The target was a DeoR family transcriptional regulator.

Target sequence: MSARDRQQAIRRLFAQQPGPLRTGQVWQYCRAHGLAPCRATVRRDLEKLTARGVLRPEGPENARVYWLRFGGDR

Starting antibody Fv, with each chain numbered sequentially: VH: EVQLVESGGGLVQPGRSLTLSCGASGFTFSDSNMHWVRQAPGKGLEWVSGIRRDGSPIGYADSVKGRFIISRDNAKNSLYLHMRSLTAEDTALYYCAKYTITLSEGFTFDAYWGQGTLVTVSS VL: QSVLTQPPSVSAAPGQKVAISCSGSTSKLENQYVSWYQQFPGTAPKLLLYDNKFRASGIPDRFSGSKSGTSATLGITGLQTGDEAVYFCSTLDISKSKWLFGGGTKLTVL

Predicted complex (target, then binder):
Amino acid sequence: MSARDRQQAIRRLFAQQPGPLRTGQVWQYCRAHGLAPCRATVRRDLEKLTARGVLRPEGPENARVYWLRFGGDR
Amino acid sequence: EVQLVESGGGLVQPGRSLTLSCGASGFTFSDSNMHWVRQAPGKGLEWVSGIRRDGSPIGYADSVKGRFIISRDNAKNSLYLHMRSLTAEDTALYYCAKYTITLSEGFTFDAYWGQGTLVTVSS
Amino acid sequence: QSVLTQPPSVSAAPGQKVAISCSGSTSKLENQYVSWYQQFPGTAPKLLLYDNKFRASGIPDRFSGSKSGTSATLGITGLQTGDEAVYFCSTLDISKSKWLFGGGTKLTVL
Repeated sequence: MSARDRQQAIRRLFAQQPGPLRTGQVWQYCRAHGLAPCRATVRRDLEKLTARGVLRPEGPENARVYWLRFGGDR
Repeated sequence: EVQLVESGGGLVQPGRSLTLSCGASGFTFSDSNMHWVRQAPGKGLEWVSGIRRDGSPIGYADSVKGRFIISRDNAKNSLYLHMRSLTAEDTALYYCAKYTITLSEGFTFDAYWGQGTLVTVSS
Repeated sequence: QSVLTQPPSVSAAPGQKVAISCSGSTSKLENQYVSWYQQFPGTAPKLLLYDNKFRASGIPDRFSGSKSGTSATLGITGLQTGDEAVYFCSTLDISKSKWLFGGGTKLTVL
């Protein structure tokens, strides 16, 4: 599975449920669609999407959740 | 069990205003995004608007933008649609709807709809 | 506003199978997931399938779904007279955060 396809699926998830979501929840979604082999792959994707301004992290590293930063006409 | 009950529909003249309500029970309303979807008689489904759990609008269909305002009152477990400048094209059964994504042990998606409230715009 | 195109009607005999198509522009379906809803007269829509192929709770496996490029398909096998209903496809346009529906397909079981 390409990282692009997985990151698009993650964006679809957040469009439906903007947050808060933990890495493990996002991984459950990716695993159900056969898009990620492990949780660590999803964590790296979440970090990339955060760096690109798509997601907003909240909380300390051991309790981090992610929100969709901004969507729609708002 | 999840229940969504719409009210406030009726017969109104073109150009008038109307407010629809949806009472929700059986789930934590303040954790859920909510939507209005309408269906003109004999026609298909049209998404009208959605609202996030924090009360910010997700968006509006182009056909209603500028005329309709979605809002919610989390203390009253209620969703509203404030409709202004109504035209005959707004005649429809208006559904209150939601979906839930569960990610605790796997992935499931569920959708819930009320029975709808009929709005008829006619002179 | 409907950018999802479905045939207005399909029909088949009891016990047979039918496929209902849903197509859209490249930007609407190519990178989107599709859901399917069943609606009987006078009732609210009921979810059948989500994310192209996953069945909602209680939906038998004779209902199936697939998606290829800009087209999605609902398949129903072992048709029963109780399957007579209108079927809608649906997707979320992630760029505009709009919930889109097709025009619906009326299934007649003859």

All structures and binding effects were predicted by computation rather than measured.

The first mutant had tyrosine in place of VH Ile101 (CDR-H3), which packed against target Leu13, Gln16 and Gln17, and aspartate in place of VL Ser97 (CDR-L3), which made no steady contact. The predicted effect was highly unfavorable for binding, and the starting design remained the incumbent. VH Tyr101 met target Leu13 and Tyr29 and hydrogen-bonded to Gln16, while VL Asp97 lay near target Asp73. Repulsion between the two carboxylates was a plausible cause.

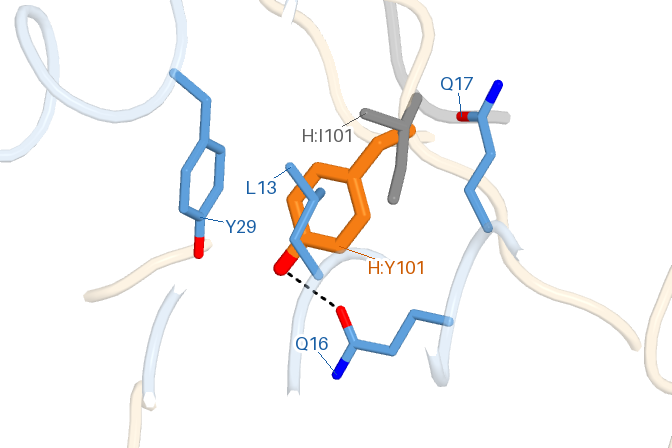
Tyrosine in place of VH Ile101 near target Leu13, Gln16, Gln17 and Tyr29, with the old side chain gray, the new one orange and the target blue. Each close-up shows one of several predicted models, with close polar atoms joined by dashes; a bond that most other predictions lack is treated as absent in the text.

The next mutant had asparagine in place of VH Arg53 (CDR-H2), which grazed target Gly19 and Pro20, and methionine in place of VH Phe107 (CDR-H3), which lay against target Tyr29, Ala32 and His33. It beat the incumbent on predicted affinity, and both substitutions were carried forward. VH Met107 kept the same helical partners, VH Asn53 and Asn33 packed against target Pro18, and VH Asp31 reached target Trp67. The shorter residue at VH 53 may have let the loops settle closer, although neither substitution was tested alone.

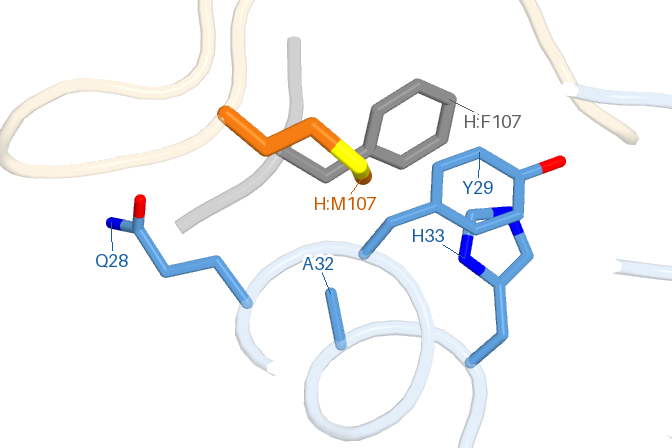
Methionine in place of VH Phe107, beside target Gln28, Tyr29, Ala32 and His33.

Asparagine was then put in place of VH Asp31 (CDR-H1), which touched target Trp67, and aspartate in place of VH Ser104 (CDR-H3), which brushed target Gln28. Predicted affinity improved, and this mutant became the incumbent. VH Asn31 stayed against Trp67, while VH Asp104 formed a salt bridge with target Arg22 and a hydrogen bond to Gln25. These polar contacts offered one explanation, but removing a charge beside the tryptophan could also have helped.

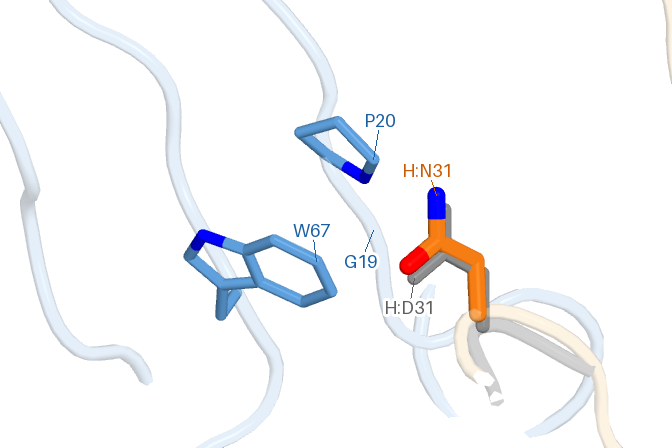
Asparagine in place of VH Asp31, with target Gly19, Pro20 and Trp67.

Another mutant combined leucine in place of VH Ile101, now contacting target Gln16 and Gln17, with phenylalanine in place of VL Ile94 (CDR-L3), which packed against target Arg12 and Ala15. It was predicted to be a weaker binder than the incumbent. VL Phe94 found no new partners despite its bulk. VH Leu101 traded target Gln16 for Tyr29, and VH Leu103 lost target Leu13, suggesting a poorer fit of CDR-H3.

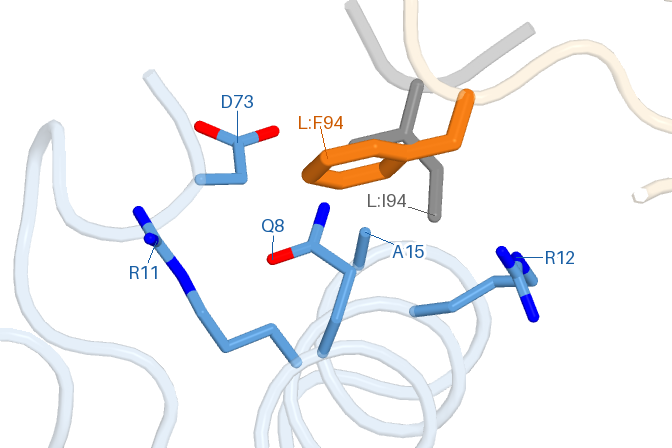
Phenylalanine in place of VL Ile94, with target Gln8, Arg11, Arg12, Ala15 and Asp73.

Glycine in place of VH Asn53, the partner of target Pro18, was paired with proline in place of VH Met107, which spanned target Tyr29, Ala32 and His33. The pair was a major setback for predicted binding. VH Gly53 made no steady contact, and VH Pro107 no longer reached His33. Both shortened side chains gave up packing, and proline may also have constrained the loop.

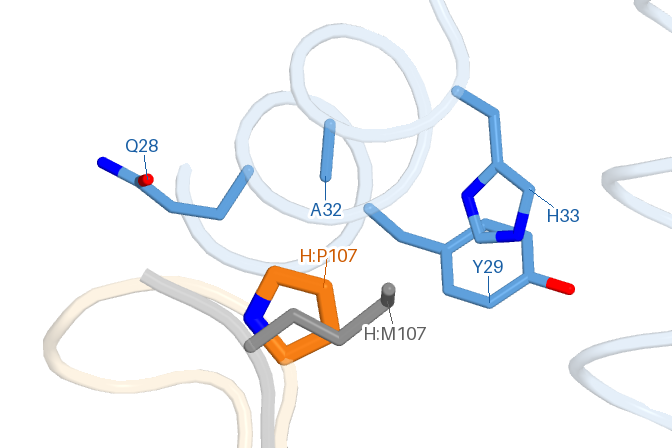
Proline in place of VH Met107, beside target Gln28, Tyr29, Ala32 and His33.

Leucine in place of VH Asn53 changed only that neighbor of target Pro18. The mutant was expected to bind less tightly than the incumbent. VH Leu53 touched both Pro18 and target Trp67, but VH Asn33 lost its hydrogen bond to the target Gln16 backbone. The added hydrophobic contact apparently did not repay the disturbance nearby.

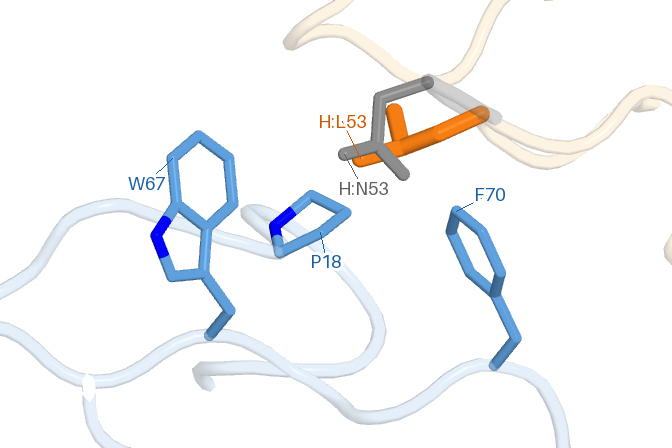
Leucine in place of VH Asn53, with target Pro18, Trp67 and Phe70.

The following mutant had asparagine in place of VH Arg52 (CDR-H2), which formed a salt bridge with target Asp73, and proline in place of VH Met107, on the target's Tyr29–His33 helical face. The computed effect was strongly unfavorable. VH Asn52 packed against target Phe70 without replacing the charge pair, VH Pro107 again missed His33, and hydrogen bonds to target Gln16 and Gln25 disappeared. Either substitution could have driven the decline.

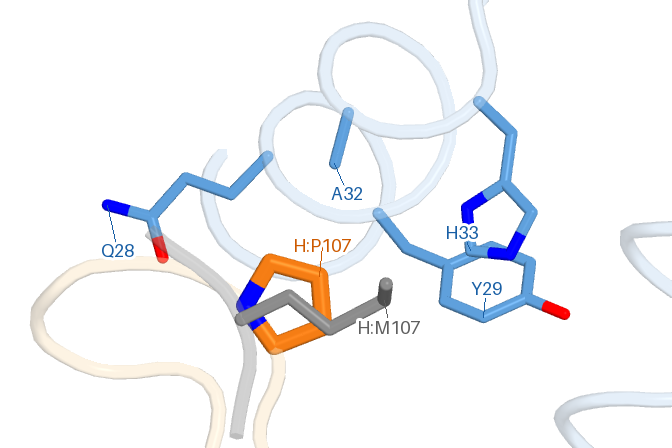
Target Gln28, Tyr29, Ala32 and His33 around proline in place of VH Met107.

Glutamine was placed at VH Asn33 (CDR-H1), which hydrogen-bonded to the backbone of target Ala15 and Gln16 and touched Pro18. This mutant lost to the incumbent on predicted affinity. VH Gln33 kept Ala15 and Pro18 but not the Gln16 bond, and VH Arg52 lost its salt bridge. One extra methylene probably put the amide out of register with the target backbone.

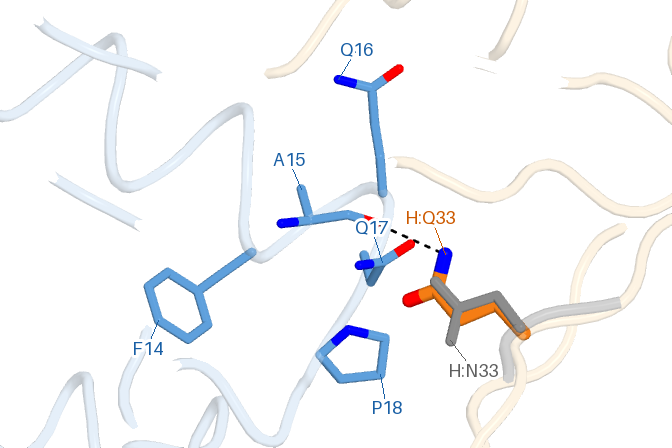
Glutamine in place of VH Asn33, along target Phe14 to Pro18.

Aspartate was next put in place of VL Tyr33 (CDR-L1), whose ring lay against target Arg12 and His33. Predicted affinity declined sharply. VL Asp33 made no steady contact, even with the arginine, and neighboring VL Asp51 stopped packing against target His33. A short carboxylate seemed unable to replace the broad surface of the ring.

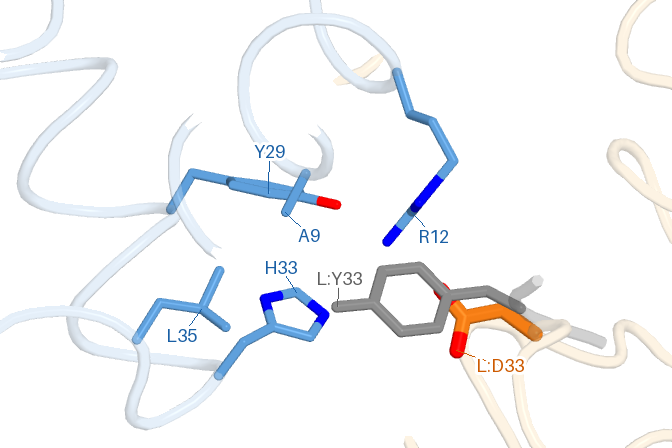
Aspartate in place of VL Tyr33, with target Ala9, Arg12, Tyr29, His33 and Leu35.

Glycine in place of VH Asn53, against target Pro18, was then combined with threonine in place of VH Asp110 (CDR-H3), which had no steady target contact. The mutant was modelled as a weaker binder. Neither new residue engaged the target. Lost packing against Pro18 was the simplest explanation, although an indirect effect of VH Thr110 on its loop could not be excluded.

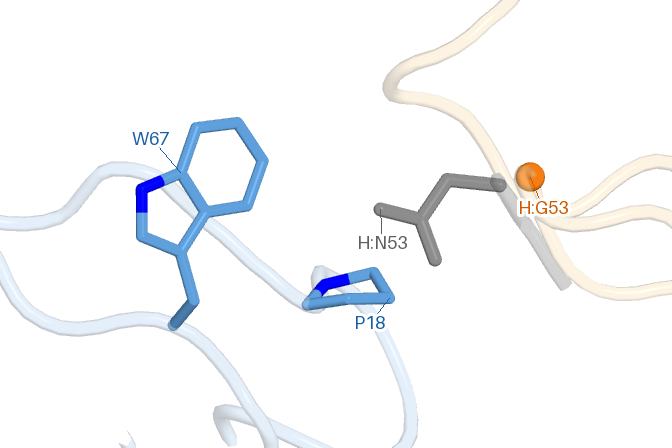
Glycine in place of VH Asn53, near target Pro18 and Trp67.

A further mutant had phenylalanine in place of VL Tyr33, the partner of target Arg12 and His33, and glutamine in place of VL Trp99 (CDR-L3), which lacked steady contacts. The change was about neutral for predicted binding, and the incumbent was retained. VL Phe33 kept both partners, and VL Gln99 gained none. Together with the aspartate result, this suggested that the ring mattered more than its hydroxyl.

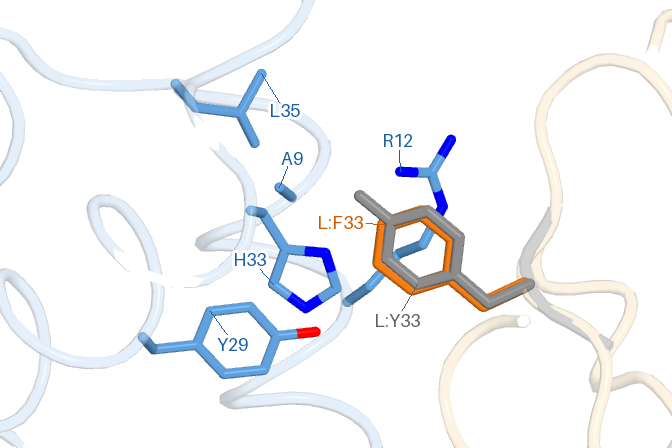
Phenylalanine in place of VL Tyr33, with target Ala9, Arg12, Tyr29, His33 and Leu35.

Histidine in place of VH Arg52, which paired with target Asp73, accompanied threonine in place of VH Leu103 (CDR-H3), which packed among target Leu13, Gln25 and Tyr29. The mutant was expected to bind far less tightly. Its position on the target could not be modelled reliably, leaving the new contacts unknown. Loss of the salt bridge, of hydrophobic packing, or of both may have been responsible.

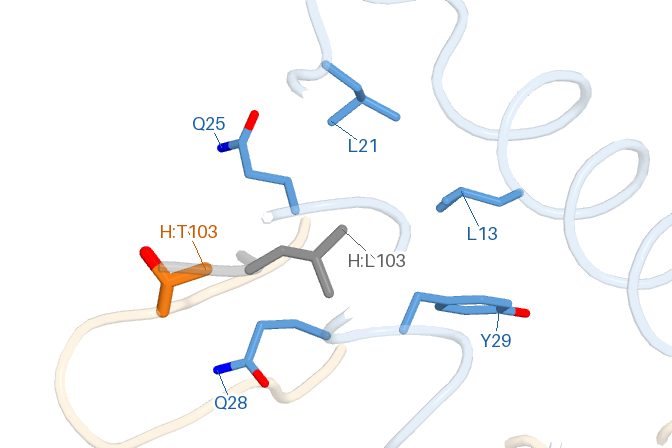
Threonine in place of VH Leu103, overlaid on the earlier design's pose, with target Leu13, Leu21, Gln25, Gln28 and Tyr29.

Tyrosine was introduced alone in place of VH Ile101, which packed against target Gln16 and made a backbone hydrogen bond with Gln17. The predicted effect was favorable, giving a new incumbent. VH Tyr101 kept that bond and spanned target Leu13 and Tyr29, while VH Thr100 gained a hydrogen bond to Gln17. The ring probably filled this hydrophobic site well enough to outweigh a lost bond between VL Asp51 and target Tyr29. This cast further suspicion on VL Asp97 in the first mutant, although the background differed.

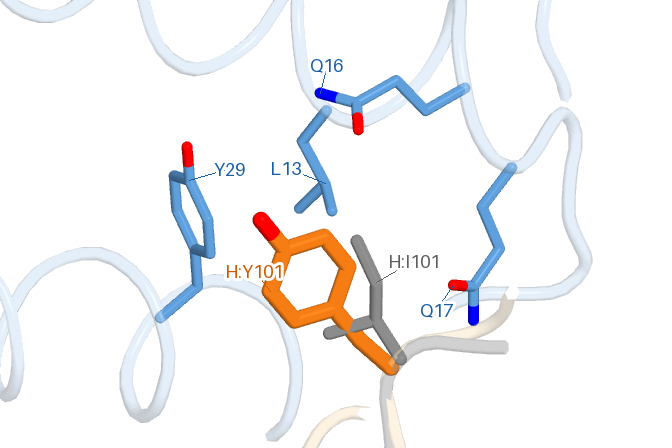
Tyrosine in place of VH Ile101, among target Leu13, Gln16, Gln17 and Tyr29.

Leucine in place of VH Tyr101, between target Leu13 and Tyr29, was tested with asparagine in place of VH Asp104, which hydrogen-bonded to target Gln25. The mutant lost heavily on predicted affinity. VH Leu101 reached Tyr29 but not Leu13, VH Asn104 only skimmed target Gln25 and Gln28, and the bond from VH Thr100 to target Gln17 was lost. Reduced packing and weaker polar contacts may both have contributed.

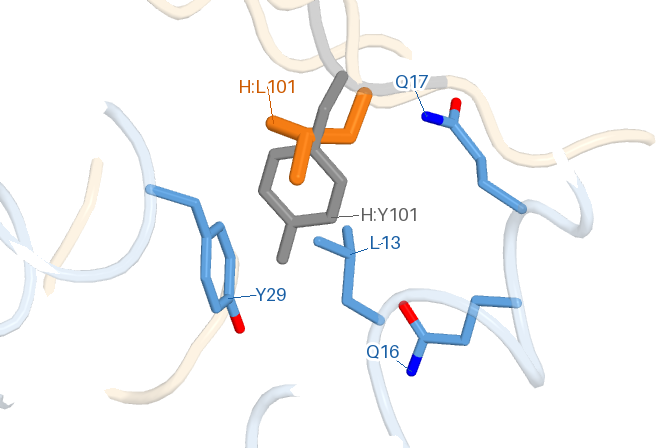
Leucine in place of VH Tyr101, among target Leu13, Gln16, Gln17 and Tyr29.

Aspartate in place of VH Asn31, against target Trp67, and isoleucine in place of VH Tyr101, against target Leu13 and Tyr29, restored two starting residues. Predicted affinity declined. VH Asp31 still touched Trp67, but VH Ile101 kept only its backbone bond with target Gln17, and hydrogen bonds from VH Thr100 and Gly106 disappeared. Removal of the ring likely explained at least part of the loss.

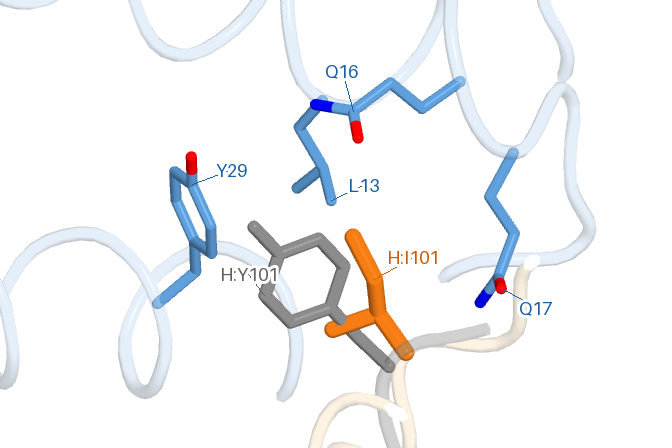
Isoleucine in place of VH Tyr101, among target Leu13, Gln16, Gln17 and Tyr29.

The best design was therefore the one obtained by adding VH Tyr101 alone. It carried VH Asn31, Asn53, Tyr101, Asp104 and Met107 with VL unchanged, had a confidently modelled interface, and was predicted to bind far better than the starting design.

Final sequence: VH: EVQLVESGGGLVQPGRSLTLSCGASGFTFSNSNMHWVRQAPGKGLEWVSGIRNDGSPIGYADSVKGRFIISRDNAKNSLYLHMRSLTAEDTALYYCAKYTYTLDEGMTFDAYWGQGTLVTVSS VL: QSVLTQPPSVSAAPGQKVAISCSGSTSKLENQYVSWYQQFPGTAPKLLLYDNKFRASGIPDRFSGSKSGTSATLGITGLQTGDEAVYFCSTLDISKSKWLFGGGTKLTVL

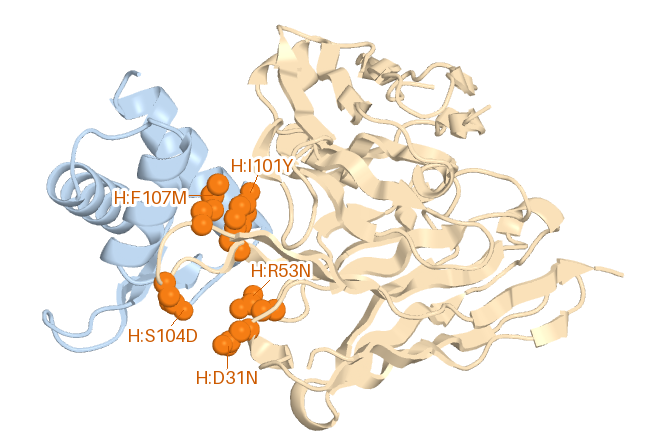
The final complex, with the target pale blue, the binder pale orange and side chains differing from the start as orange spheres.

Overall, the predictions favored covering target Leu13, Tyr29, Ala32 and His33 with sizeable nonpolar or aromatic side chains: tyrosine at VH 101, leucine at VH 103, methionine at VH 107 and an aromatic ring at VL 33. Around this core they favored asparagine at VH 33 for the target Ala15–Gln16 backbone, asparagine at VH 53 against target Pro18, and arginine at VH 52 opposite target Asp73. VH Asn31 and Asp104 were supported as a pair; in the final model Asp104 bonded to target Gln25 without the earlier Arg22 salt bridge.

Aspartate at VL 33, glutamine at VH 33 and leucine at VH 53 were each disfavored alone. Evidence from combined substitutions also argued against a negative charge near target Asp73, glycine at VH 53, proline at VH 107, and aliphatic replacements for the ring at VH 101.